Biochemist: The target is a helix-turn-helix domain-containing protein from Actinomycetes, possibly just one domain of it.

Its sequence is: MSSTQGDPGRRFLTLPDVAEILATSVAQVRALVQAGELRYIQIGGRQQYRIEAVELEKYIARMYAEADAKSGSRSSPADGAR

The starting 68-residue minibinder is: MSEIERLARRSPRPFRELRRAVMRARSSYEAIWASLRLRRRFRRRGEISAQDALKMFAYFLALRRAAA

The predicted pose of the binder on its target:
């Protein structure tokens, strides 16, 4: 199997990539990985985490679905809801 | 008004462009990177905050996943 220009059938992201996507720090992403909130694999050695893009999508969609469910029955005035 | 409806009203062009990029993507990887390219541009132009862009992106990923 030869490497491609970053477009194999299953695509993986590094911790810095994920941090940019989530608008947070690499340290926070590492904490999510270590807490089991983001499914990952390790490549070759220590702290060589790779997060499959589909798993990141699932995580983000899950976070939104939880927030959306609360928004649908929520009456929080602090959120600026009308 | 939900937060996503508020964002759509405040930032209609970024909302529409992110929707198109995410919903047309053929893979999770494509959706993520196409969205990030747009989010970087919106940030450079001061059109939306990074947090607002993430909220829009998360909303469209959830829609894309539900449509699958």
């Amino acid at each position: 199997m030869s490497s491609t220009q970053g477009d194999p059938g299953r695509r993986f992201l590094t911790l810095p990539d994920v941090a940019e996507i989530l608008a947070t720090s690499v340290a926070q992403v590492r904490a999510l990985v270590q807490a089991g909130e983001l499914r990952y694999i390790q490549i070759g050695g220590r702290q060589q985490y790779r997060i499959e893009a589909v798993e990141l999508e699932k995580y983000i969609a899950r976070m939104y679905a939880e927030a959306d469910a609360k928004s649908g029955s929520r009456s929080s005035p602090a959120d600026g809801a009308r | 008004m939900s937060e996503i409806e508020r964002l759509a009203r405040r930032s209609p062009r970024p909302f529409r462009e992110l929707r198109r990029a995410v919903m047309r993507a053929r893979s999770s990887y494509e959706a993520i990177w196409a969205s990030l390219r747009l989010r970087r541009r919106f940030r450079r132009r001061g059109e939306i905050s990074a947090q607002d862009a993430l909220k829009m992106f998360a909303y469209f990923l959830a829609l894309r996943r539900a449509a699958a």

Where do they meet?

Structural biologist: On a mostly helical target surface, where hydrophobic L13, I21, L22, I60 and Y64 lie alongside acidic E20 and E57. The binder presents helices 3 and 4. All structures and outcomes here are computed predictions, untested by experiment.

Biochemist: Each binder variant faces the incumbent, the best design so far. What about R to M at position 39, Y to V at position 59 and A to M at position 62?

Structural biologist: Binder R39 hydrogen-bonds to target I21's backbone, while Y59 and A62 touch target Y64 and A61, respectively. The calculation disfavors the variant. All three replacements touch those partners, and M62 also reaches target Y64, but the hydrogen bond disappears, possibly contributing to the loss.

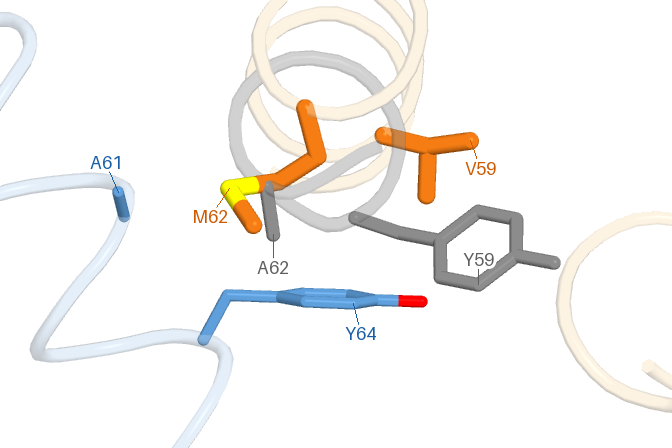
A to M at position 62 and Y to V at position 59 near target A61 and Y64, with old side chains gray, new ones orange and target residues blue. Each close-up shows one of several predicted models, with close polar atoms joined by dashes; only those that persist from model to model count as bonds in the text.

Biochemist: And S to A at position 2, Y to H at position 29 and Y to W at position 59?

Structural biologist: Binder S2 has no steady contact, Y29 hydrogen-bonds to target R11 and touches target L13 and A53, and Y59 meets target Y64. This set is disfavored. No reliable binding arrangement emerges, leaving the cause unclear.

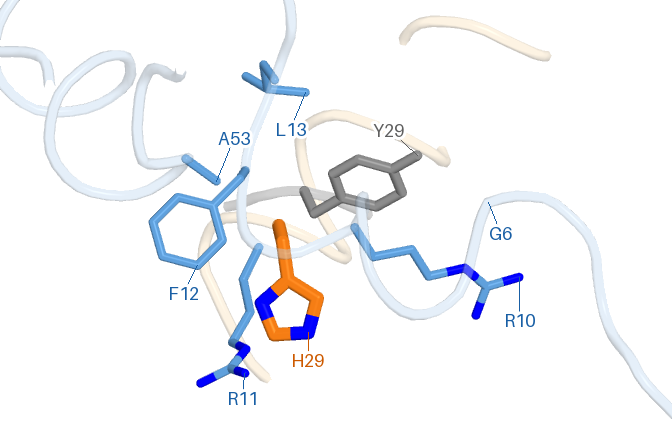
Y to H at position 29, with target R11, L13 and A53.

Biochemist: S to A at position 28, with R to M at position 39 and Y to V at position 59?

Structural biologist: Binder S28 hydrogen-bonds to target E57; the others contact target I21 and Y64. The calculation disfavors the trio and cannot place the binder confidently. Removing two hydrogen-bonding side chains may matter.

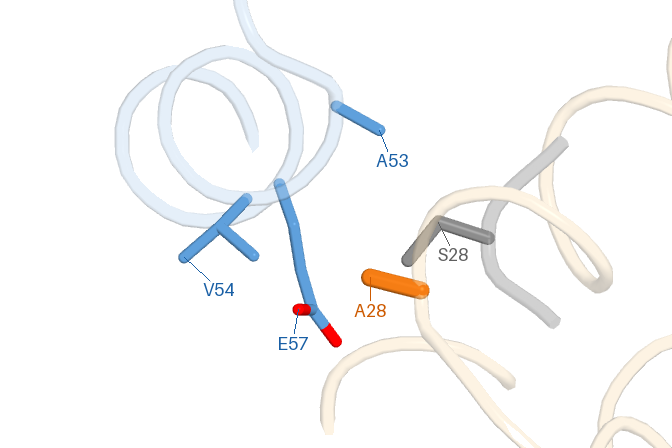
S to A at position 28, with target A53, V54 and E57.

Biochemist: How about I to V at position 32 and F to W at position 57?

Structural biologist: Binder I32 nestles against target I21, A53 and L56, while F57 grazes target I21 and I60. The pair is strongly disfavored, with no dependable placement. Valine may underfill its space, or tryptophan may crowd its own.

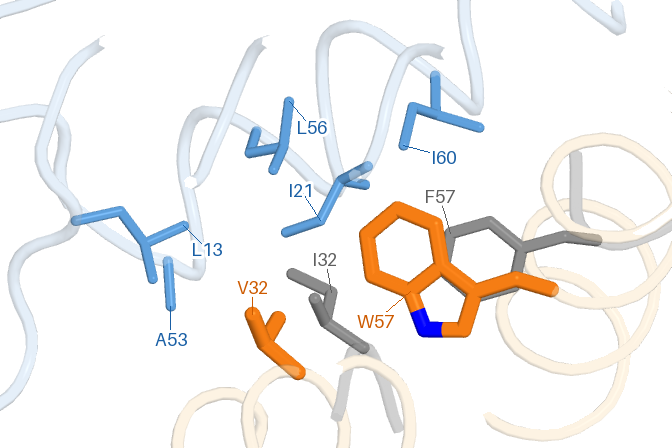
I to V at position 32 and F to W at position 57, with target I21, A53, L56 and I60.

Biochemist: Y to L at position 29, Y to F at position 59 and R to S at position 64?

Structural biologist: The tyrosines meet target R11 and Y64, and binder R64 forms a salt bridge with target E57. The calculation heavily disfavors this variant, and its docking is uncertain. Lost polar interactions could contribute, but no swap is isolated.

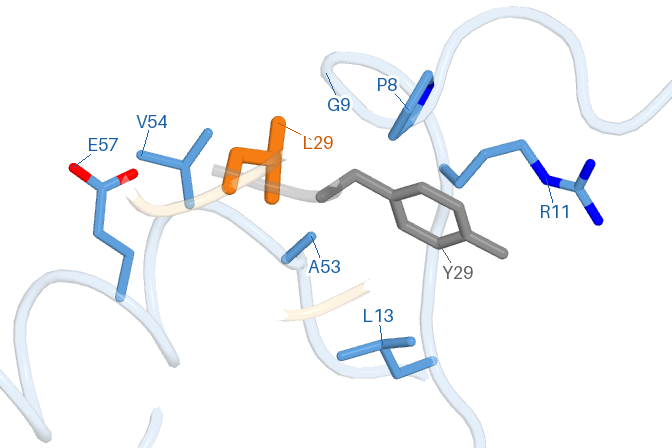
Y to L at position 29, with target R11, L13 and A53.

Biochemist: L to N at position 54 alone?

Structural biologist: Binder L54 rests against target L22. Asparagine is strongly disfavored and yields no trustworthy complex. A polar amide probably suits this greasy patch poorly.

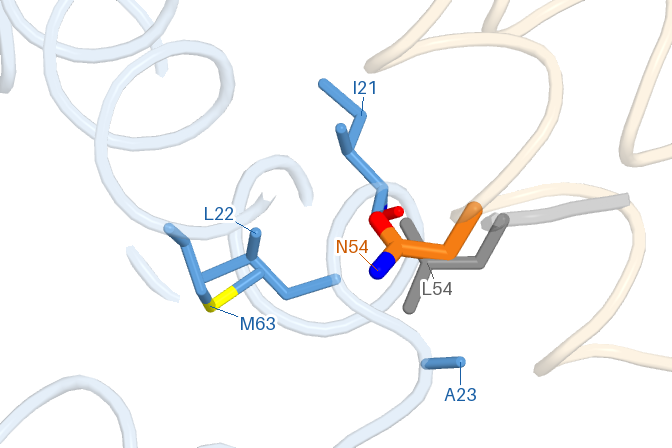
L to N at position 54, with target I21, L22, A23 and M63.

Biochemist: What does R to K at position 40 do?

Structural biologist: Binder R40 pairs with the charge of target E20. The calculation favors lysine, which joins the incumbent. The salt bridge persists, so the contacts don't explain the gain.

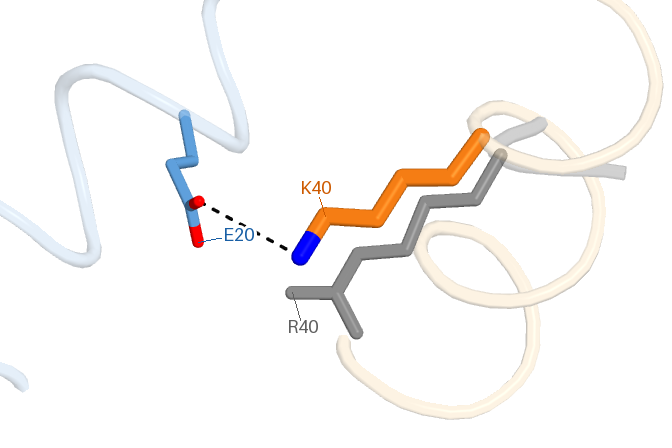
R to K at position 40, with target E20.

Biochemist: L to F at position 54 and R to H at position 65?

Structural biologist: Binder L54 touches target L22, and R65 lies against target E57 and K58. The pair is favored and carried forward. Binder F54 reaches target I21 as well as L22, while H65 hydrogen-bonds to target E57 and adds contact with target A61. Broader hydrophobic coverage or the new bond could be responsible.

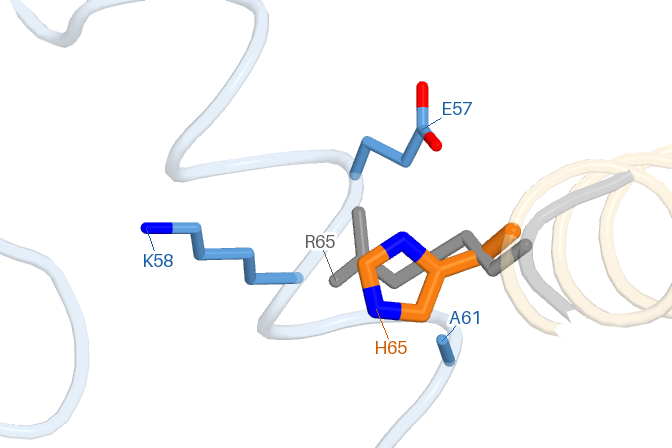
R to H at position 65, with target E57, K58 and A61 and the old binder overlaid on the new pose.

Biochemist: And Y to D at position 29?

Structural biologist: Binder Y29 covers target R11, L13 and A53. The calculation strongly disfavors aspartate. It only skims the target, and binder K40 loses its salt bridge. A short, charged group apparently cannot replace the ring's packing.

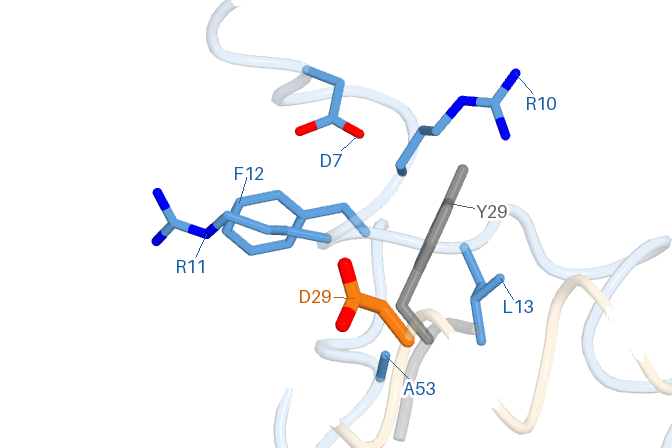
Y to D at position 29, with target R10, R11, L13 and A53.

Biochemist: S to A at position 28 by itself?

Structural biologist: Binder S28 touches target A53, V54 and E57, hydrogen-bonding to the last. The calculation is essentially indifferent, so the incumbent stays. Alanine keeps the packing, while binder positions 28 and 65 both lose hydrogen bonds to target E57, suggesting those bonds matter little here.

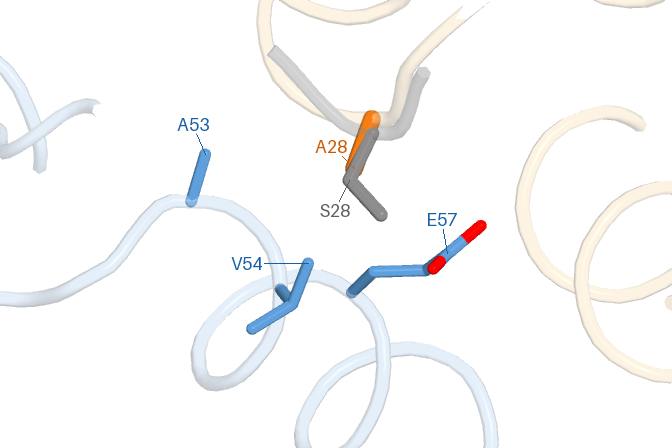
S to A at position 28, with target A53, V54 and E57.

Biochemist: W to Y at position 33 and A to I at position 62?

Structural biologist: Binder W33 lies against target L13 and D17, and A62 against target A61 and Y64. This variant is disfavored by a wide margin. Binder Y33 has no steady contact, and I62 retains only target Y64. Either lost reach or added bulk might be the cost.

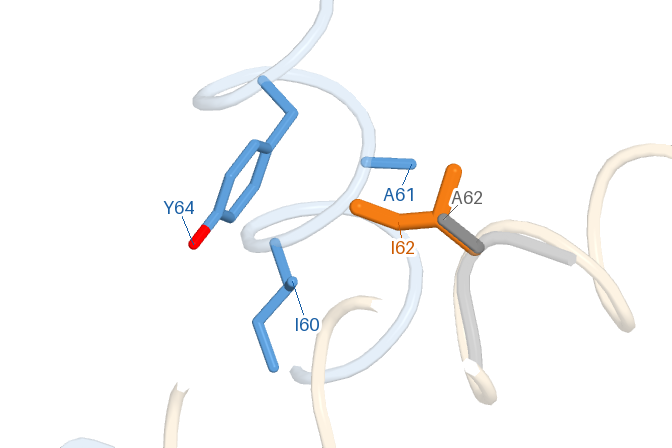
A to I at position 62, with target I60, A61 and Y64 and the old binder overlaid on the new pose.

Biochemist: What about L to K at position 36?

Structural biologist: Binder L36 sits against target E20 and I21. Lysine is disfavored by the calculation. It gains a salt bridge to target E20 but leaves I21, suggesting hydrophobic contact is worth more here.

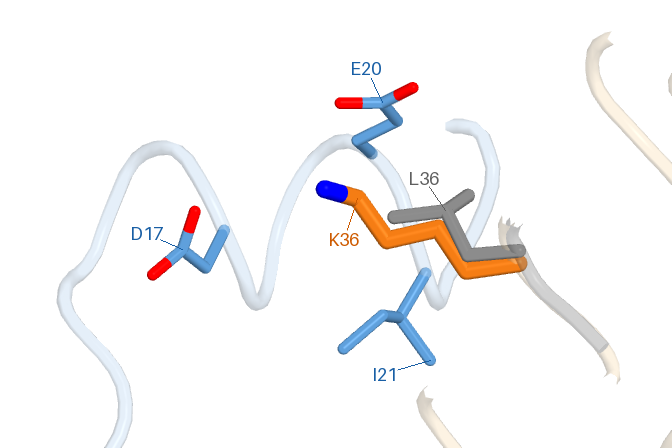
L to K at position 36, with target D17, E20 and I21.

Biochemist: R to Y at position 39 and R to K at position 64?

Structural biologist: These arginines engage target I21's backbone and target E57's charge, respectively. The calculation strongly disfavors replacing them this way. Without a credible arrangement, contacts cannot say why.

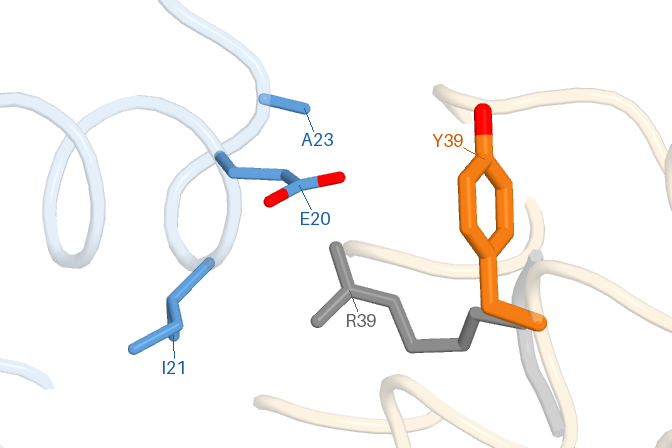
R to Y at position 39, with target E20, I21 and A23 and the variant overlaid on the earlier pose.

Biochemist: Y to V at position 59, F to L at position 60 and H to R at position 65?

Structural biologist: Binder Y59 meets target Y64, F60 has no steady target partner, and H65 contacts target E57, K58 and A61. The combination is heavily disfavored. Valine still touches target Y64, but arginine brings positive charge near target K58. Repulsion may contribute, as might altered packing within the binder.

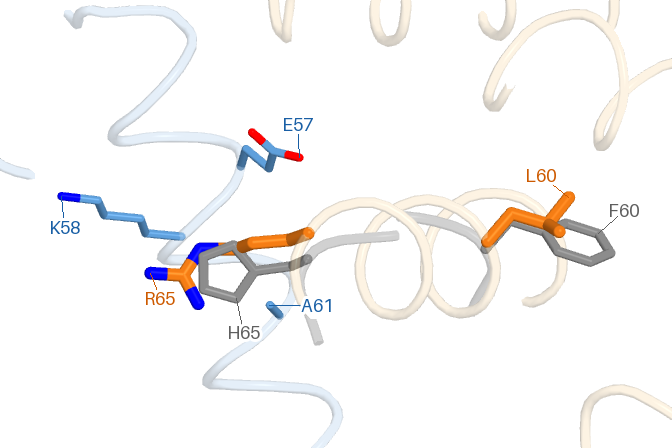
H to R at position 65 and F to L at position 60, with target E57, K58 and A61.

Biochemist: And F to L at position 57?

Structural biologist: In the incumbent, F57 presses against target I21 and I60. The calculation strongly disfavors leucine. It merely brushes both, and binder K40's salt bridge disappears, so the ring may help seat the whole interface.

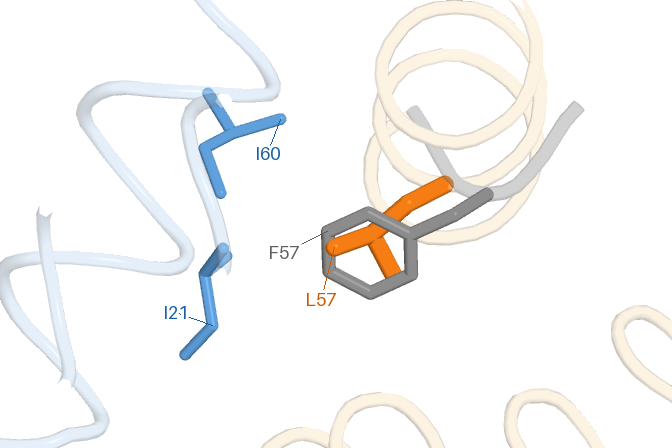
F to L at position 57, with target I21 and I60.

Biochemist: A to R at position 31, K to R at position 40 and A to P at position 50?

Structural biologist: Neither alanine contacts the target steadily, and binder K40 pairs with target E20. Favored by the calculation, this variant becomes the incumbent. Binder R31 adds a salt bridge to target E57, R40 keeps the one to target E20, and P50 grazes target A23. The added bridge is a plausible cause, though not an isolated one.

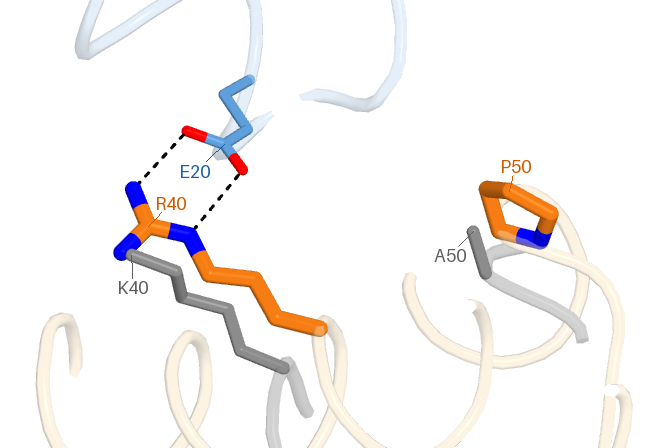
K to R at position 40 and A to P at position 50, with target E20.

Biochemist: Which design is best overall?

Structural biologist: That one, strongly favored over the start, with a confidently predicted interface. It carries R31, P50, F54 and H65, with position 40 back to arginine.

Its sequence is: MSEIERLARRSPRPFRELRRAVMRARSSYERIWASLRLRRRFRRRGEISPQDAFKMFAYFLALRHAAA

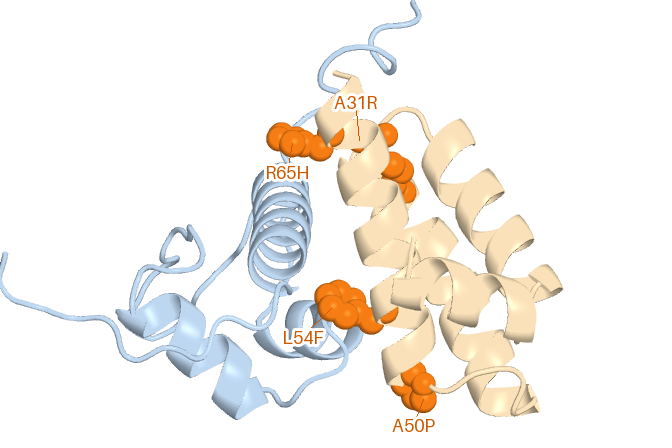
The whole final complex, with the target pale blue, the binder pale orange and side chains that differ from the start as orange spheres.

Biochemist: So what does this target want from a binder?

Structural biologist: The predictions favor hydrophobic packing flanked by positive charges. Single swaps support aromatic rings at binder positions 29 and 57, leucine at 36 and a hydrophobe at 54. In the best design, F54 spans target I21, L22, A23, I60 and M63, although binder F57 no longer packs against the target. Grouped swaps suggest, less firmly, keeping binder I32, W33, Y59, a small A62, H65 and the backbone-bonding R39.

The favored design also sets binder R31 and R64 against target E57, and binder R40 and R43 against target E20; lysine at 40 is favored when swapped in alone. The predictions argue against polar or charged replacements in the hydrophobic patch, against shrinking its rings and, tentatively, against arginine beside target K58.